A tryptophan, flanked by a proline and a glutamate, was the most distinctive residue of this largely helical site on a DUF222 domain-containing protein from Actinomycetota. Variants of a nanobody against the site were each compared with the best design so far. Nothing was assayed; all structures and effects on binding were predicted by a model.

Target sequence: MEAPQHMRALERANLVRLARAELKRAIARGDMEASEVVADCPWETESMTISELLTSQRRWGRTRARKFLMPLSLNENKQLGTLTSRQRRLLATELATRSTSRETLAV

Starting nanobody: QLQLVESGGGLVQAGGSLRLSCTASGSVGDQGWFRQGPGKEREFVAVIRISVGLKYYVDSVKGRFTISRDNAKNTLYLQMNSLKSEDTAVYYCAASLSGTEFFNYWGKGTRVTVSS

Modelled complex:
């Protein structure tokens, strides 16, 4: 039986949906950092909004996400795959910095 | 030109186990197992993002199948336990060169038959 040469559209959509759900769970568990997702933008996250990513983090609600984004001048509904290189670096850096600052303050 | 070679398929009784292997000829970013049963559409079974070790499973195999890699051998494994007749299929190894790309490279498949 000859091997398939590409993923079909329905197969791809099903995989993206399930992979995104598992990635959100991994973020909530702390197994994957939101900053890494922004930096790497794996295929299941290209159409995720910034809001969807941020609220996947434990104890992050919509209000916290909006407060975080306000000084960055980033639209919460912008998709991760559409971030410019500058926007991507800014968001990833600020997410990483906030995590470090919280750990430092908790000492 | 990345090549993927599967092995380990065969005939097994329901409740039994098999371990599939897939050796890649070069570096890969994501790898996975897909399967196509008789008269059915192909479905993903398990996928691993190699850079971070993140694993995804279709619900019907969770708790029974385990995906893993031996990075030194560039070999992907699928440990299949508690096999059911519904698991009968041709199993394909698939890969992408990076985590930003969908699976573009496919093996020829290895047949698994689960008898009652």
């Amino acid at each position: 039986m000859e091997a398939p040469q590409h993923m079909r559209a329905l197969e791809r959509a099903n995989l993206v949906r399930l992979a995104r759900a598992e990635l959100k769970r991994a973020i909530a568990r702390g197994d994957m950092e939101a900053s890494e997702v922004v930096a790497d933008c794996p295929w299941e996250t290209e159409s995720m909004t910034i809001s969807e990513l941020l609220t996947s983090q434990r104890r992050w609600g919509r209000t916290r996400a909006r407060k975080f984004l306000m000084p960055l001048s980033l639209n919460e509904n912008k998709q991760l795959g559409t971030l410019t290189s500058r926007q991507r670096r800014l968001l990833a850096t600020e997410l990483a910095t906030r995590s470090t600052s919280r750990e430092t303050l908790a000492v | 030109q990345l090549q993927l070679v599967e092995s380990g398929g065969g005939l097994v009784q329901a409740g039994g186990s098999l371990r599939l292997s897939c050796t890649a000829s070069g570096s890969v970013g994501d790898q996975g197992w897909f399967r196509q049963g008789p008269g059915k559409e192909r479905e993903f079974v398990a996928v691993i993002r190699i850079s971070v070790g993140l694993k995804y499973y279709v619900d019907s195999v969770k708790g029974r199948f385990t995906i893993s890699r031996d990075n030194a051998k560039n070999t992907l494994y699928l440990q299949m336990n508690s096999l059911k007749s519904e698991d009968t299929a041709v199993y394909y190894c698939a890969a992408s060169l990076s985590g930003t790309e969908f699976f573009n490279y496919w093996g020829k498949g290895t047949r698994v038959t689960v008898s009652s």

Residues were numbered sequentially along each chain, without an antibody scheme. In the starting model, binder F34, F44, F102, F103 and W106 covered the target's N-terminal loop and adjoining helix. Binder D30 and G99 hydrogen-bonded to target W43, while binder R42 and R49 formed salt bridges with target E11 and E44, respectively.

## Variant 1: Y56K

With Y56K, the complex was predicted to be far less stable. Binder Y56 had rested against target A19 and E22 and hydrogen-bonded to E44. The lysine variant could not be placed reliably, but the result suggested that a flexible, positive side chain was no substitute for the ring, even beside two glutamates.

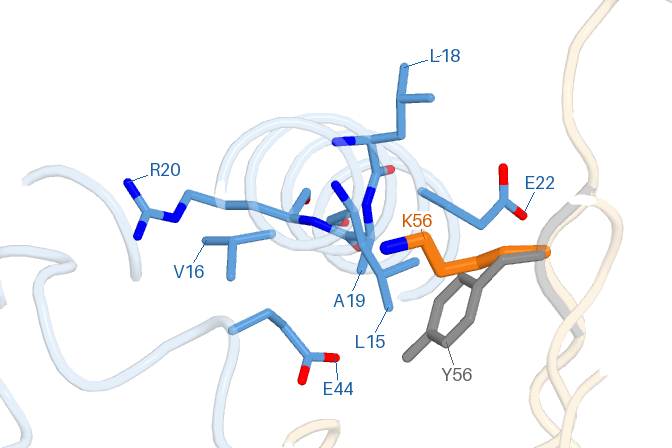
Y56K laid onto the earlier pose, with the old side chain gray, the new one orange and target residues, including A19, E22 and E44, blue. Each close-up shows one of several predicted models, with close polar atoms joined by dashes; the text counts only contacts that most of the models share.

## Variant 2: F102Y

F102Y probably left binding just as tight in the model, and was not kept. Both rings contacted target M7, R12, V16 and W43, so the added hydroxyl appeared to be tolerated without contributing.

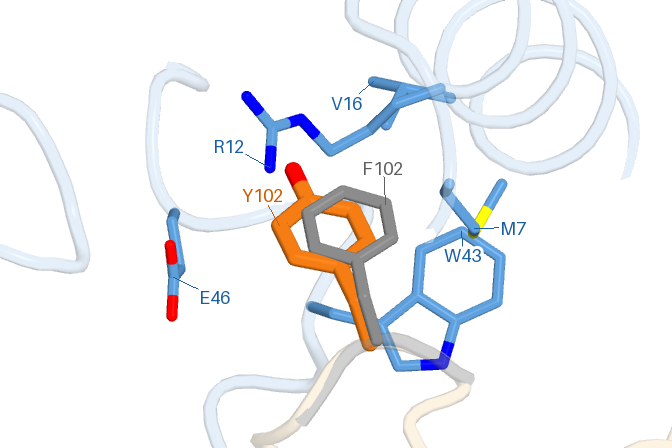
F102Y beside target M7, R12, V16 and W43.

## Variant 3: F103L

F103L was computed to be highly detrimental. Binder F103 had lain against the hydrophobic target residues M7 and L15, whereas the variant had no dependable pose. Leucine, although also nonpolar, may have lacked the reach or flat face needed here.

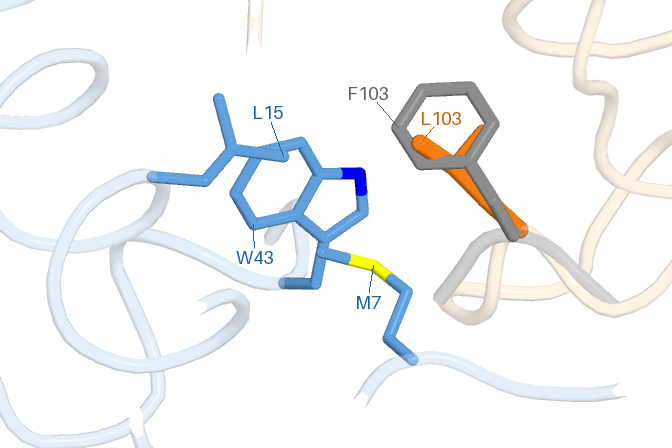
F103L laid onto the earlier pose, with target M7, L15 and W43.

## Variant 4: T100R

The T100R variant was expected to bind more tightly, and became the best design so far. Binder T100 had only grazed target D40, C41, W43 and E46. The arginine sat near the like-charged target R88, and binder F102, F103 and W106 each lost some packing, so the contacts did not explain the gain.

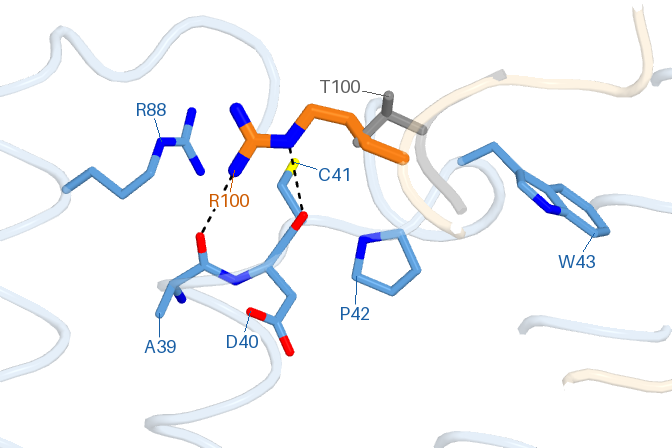
T100R near target D40, C41, W43 and R88.

## Variant 5: F102A

Adding F102A weakened predicted binding. In the best design so far, binder F102 met target R12, L15 and W43, while alanine scarcely reached R12. Binder F103 regained target M7, but binder F34 lost target L15. Removing the ring probably left this patch poorly covered.

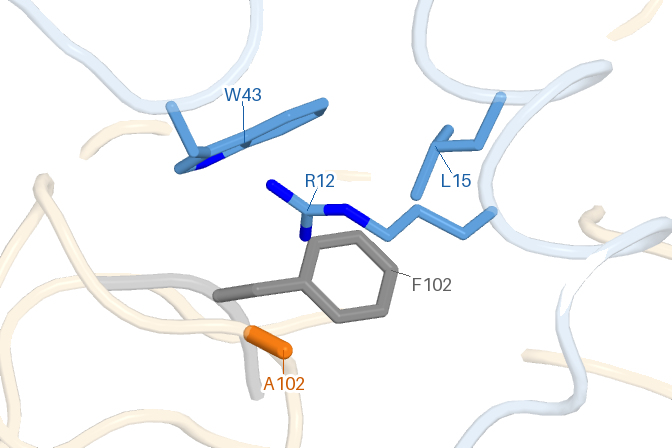
F102A with target R12, L15 and W43.

## Variant 6: S96N

With S96N, the modelled complex was more stable, and the change was carried forward alongside T100R. Binder S96 had made no steady contact, and asparagine only brushed target W43. The benefit may have been indirect: binder R100, F102 and F103 gained packing against target D40, V16 and M7, respectively, although binder F34, V47 and F102 lost target L15.

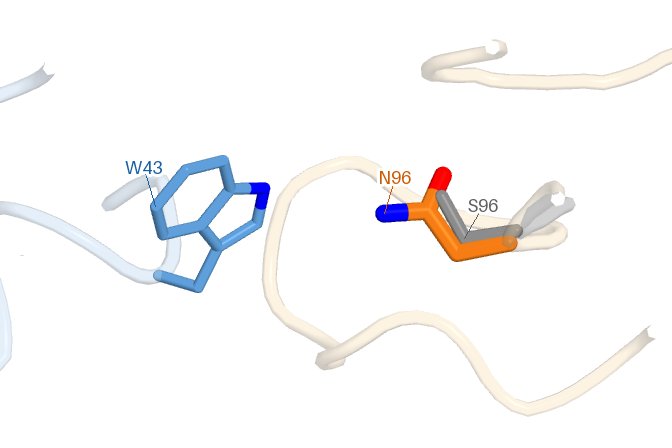
S96N next to target W43.

## Variant 7: F103T

F103T left the nanobody binding far less tightly in the prediction. Binder F103 had bridged target M7, L15 and W43, but threonine made no consistent contact, and binder F34 lost target E11. A short, partly polar side chain apparently could not span this hydrophobic surface.

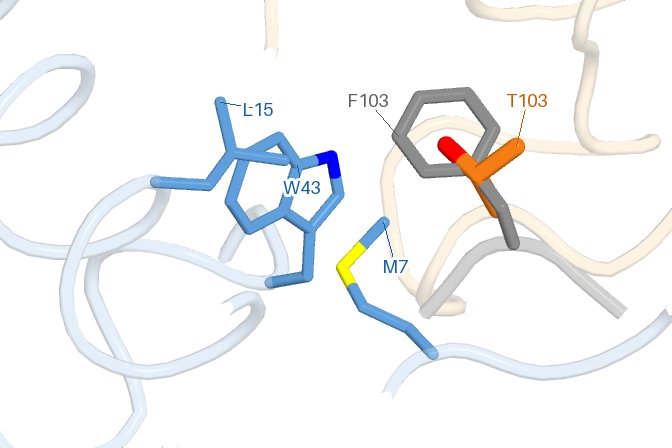
F103T facing target M7, L15 and W43.

## Variant 8: L54H

The computed effect of L54H was detrimental. Binder L54 had sat against target A26, whereas histidine lay against target M32. The more polar ring may have made a poorer hydrophobic contact than leucine had with the alanine's methyl group.

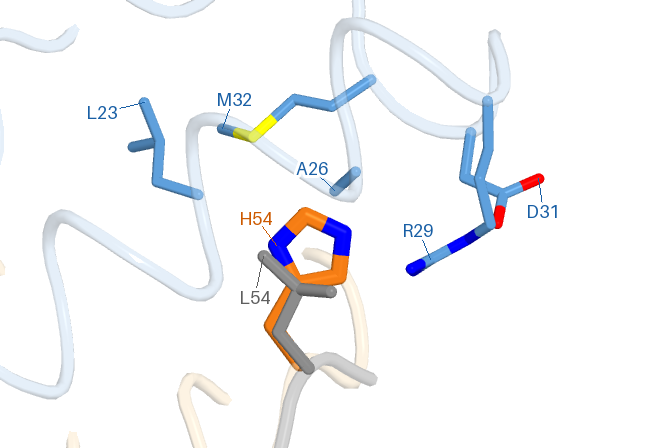
L54H near target A26 and M32.

## Variant 9: R49T

The R49T variant was expected to bind more weakly than the best design so far. Binder R49 had leaned on target P42 and paired with E44, while threonine made only marginal contact with target L15. The pose shifted, and binder R42 lost its bonds to target H6 and E11, suggesting that R49 helped to orient the whole nanobody.

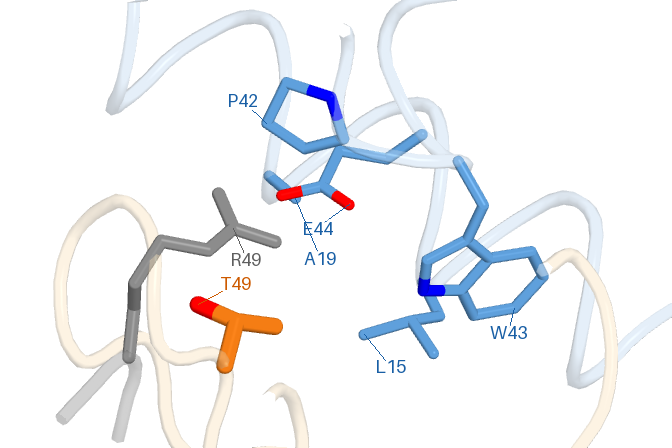
R49T with target L15, P42 and E44.

## Variant 10: N104S

Adding N104S made no appreciable difference to predicted binding, and asparagine was retained. Either side chain only skimmed target Q5, consistent with a peripheral position.

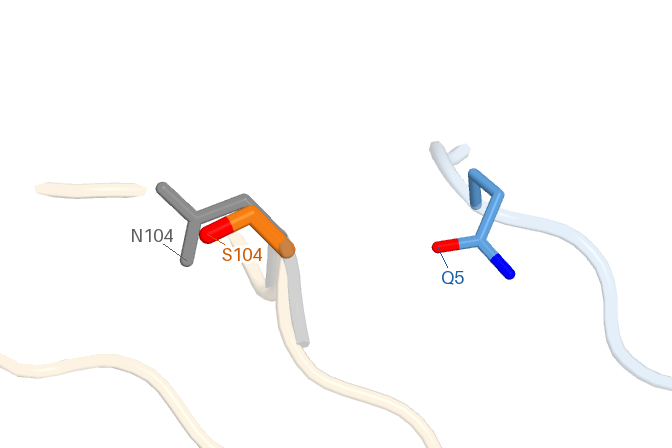
N104S beside target Q5.

## Variant 11: F103E

Once the binder acquired F103E, the predicted complex was much less stable. The ring's packing against target M7, L15 and W43 gave way to a glancing contact with Q5. A carboxylate is costly to bury, which probably kept glutamate out of this nonpolar patch.

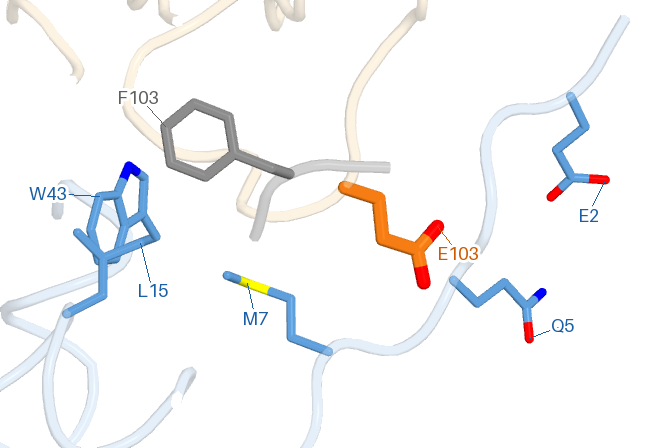
F103E with target Q5, M7, L15 and W43.

## Variant 12: Y56W

Y56W probably left modelled binding about as tight, and was not adopted. Tryptophan kept tyrosine's contact with target A19 but exchanged E22 and the E44 hydrogen bond for packing against L15 and W43. Binder R42 also lost its salt bridge to target E11. The new hydrophobic contacts may have offset these polar losses.

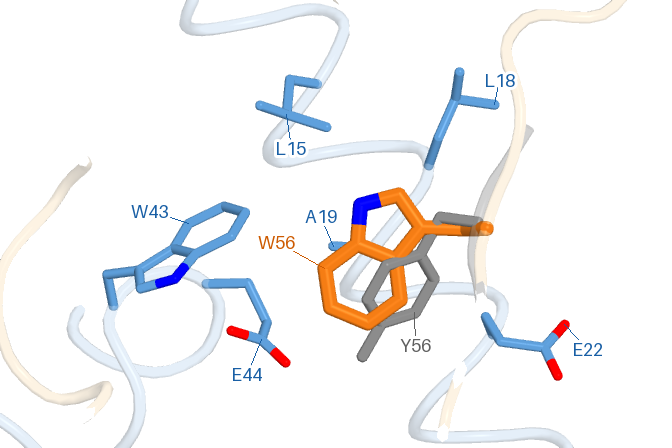
Y56W among target L15, A19, E22, W43 and E44.

## Variant 13: R100W

R100W was predicted to be detrimental. Binder R100 had lain against target D40, near R88, whereas tryptophan contacted target C41 instead. A positive charge near the acidic D40 might have given arginine its advantage over both threonine and tryptophan, though no salt bridge was seen.

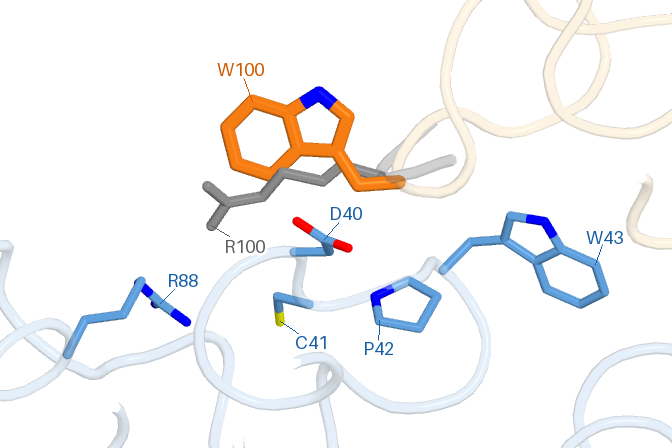
R100W near target D40, C41 and R88.

## Variant 14: F103I

Much weaker binding was expected of the F103I variant. No trustworthy pose emerged to compare with phenylalanine's packing against target M7, L15 and W43. As with leucine, hydrophobicity alone seemed insufficient, pointing to the ring's size or shape.

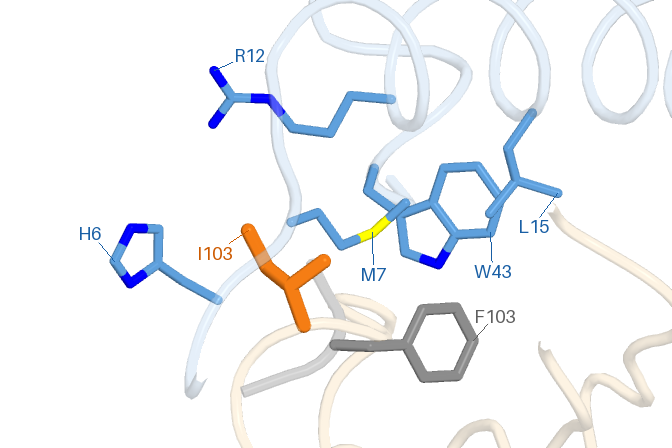
F103I laid onto the earlier pose, beside target M7, L15 and W43.

## Variant 15: F102W

Adding F102W left predicted binding essentially unchanged, so phenylalanine stayed. The indole preserved contact with target R12 and W43 and traded M7 and V16 for L15, while several other binder contacts rearranged. Taken with tyrosine and alanine, this suggested a need for bulk that different aromatic rings could meet.

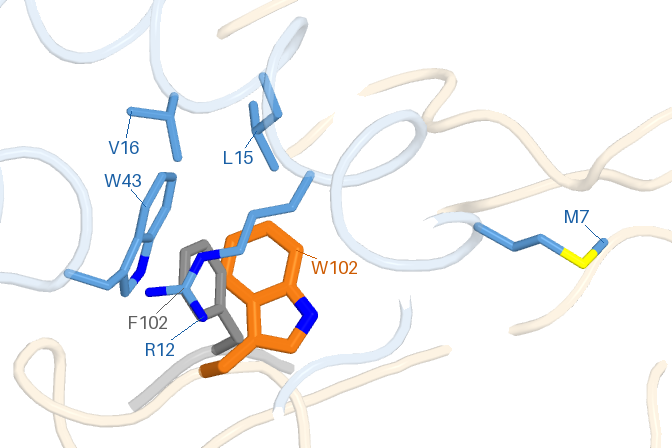
F102W among target M7, R12, L15, V16 and W43.

## Variant 16: E101F

With E101F, the complex was computed to be about as stable as before, and the change was not kept. Both glutamate and phenylalanine made only faint contact with target W43, probably too little for their different chemistry to matter.

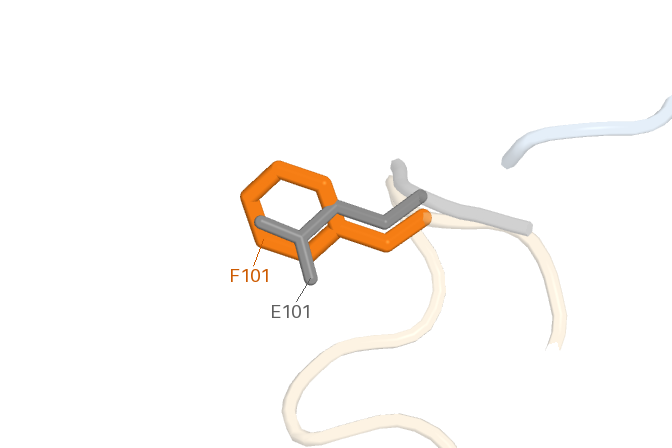
E101F, with no target residue close enough to be drawn.

## Variant 17: R49M

R49M left the binder holding the target far less tightly in the model. Methionine lost arginine's packing against target P42 and hardly reached its former salt-bridge partner, E44. Binder F34, F102 and F103 also lost contacts. Length without charge thus seemed inadequate, although the contacts left unclear why methionine fared worse than threonine.

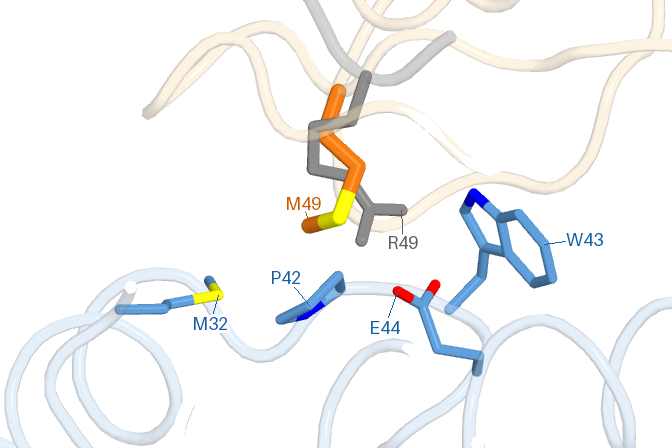
R49M beside target P42, W43 and E44.

## Variant 18: G99I

G99I was computed to be beneficial and was carried forward. Binder G99 had offered only a backbone hydrogen bond to the backbone of target W43. Isoleucine preserved it and added packing against target D40 and P42, plausibly covering surface that glycine could not. Elsewhere, binder F34 regained target L15, and binder R100 lost target D40.

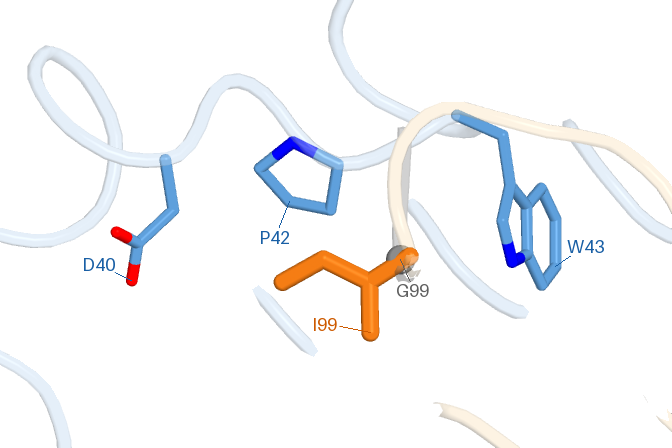
G99I with target D40, P42 and W43.

## The resulting design

The overall best design carried S96N/G99I/T100R. Its predicted binding was far better than that of the start, and its interface was modelled with moderate confidence.

Final sequence: QLQLVESGGGLVQAGGSLRLSCTASGSVGDQGWFRQGPGKEREFVAVIRISVGLKYYVDSVKGRFTISRDNAKNTLYLQMNSLKSEDTAVYYCAANLSIREFFNYWGKGTRVTVSS

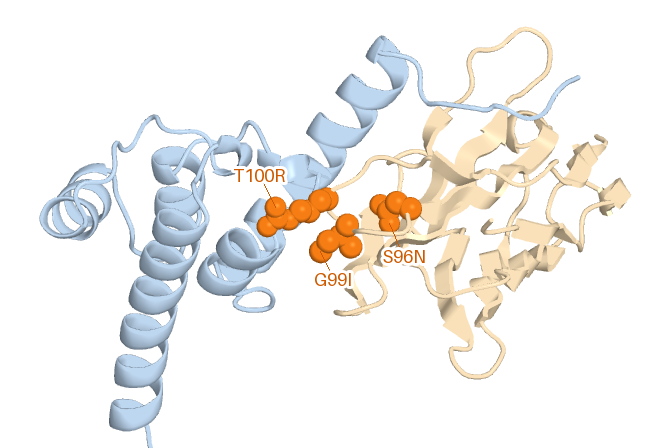
The whole final complex, with the target pale blue, the binder pale orange and the S96N/G99I/T100R side chains as orange spheres.

## What the predictions favored

The predictions depended most on three binder positions among those varied. Position 103 favored phenylalanine against the hydrophobic surface around target L15 and W43, although other aromatics were not tried. Position 49 favored arginine, lying on target P42 and paired with E44. Position 56 favored a ring, tyrosine or tryptophan, against target A19.

Around these, binder position 102 accepted phenylalanine, tyrosine or tryptophan beside target R12 and W43, and position 54 preferred leucine against target A26. In the binder loop beside target W43, the models favored isoleucine at 99 with its backbone hydrogen bond intact and, for less clear reasons, asparagine at 96 and arginine at 100. The changes tried at the peripheral binder positions 101 and 104 mattered little.

The predictions argued most strongly against aliphatic, small polar or acidic side chains at binder position 103, lysine at 56 and methionine at 49. They also disfavored threonine at 49, histidine at 54, tryptophan at 100 and truncation to alanine at 102.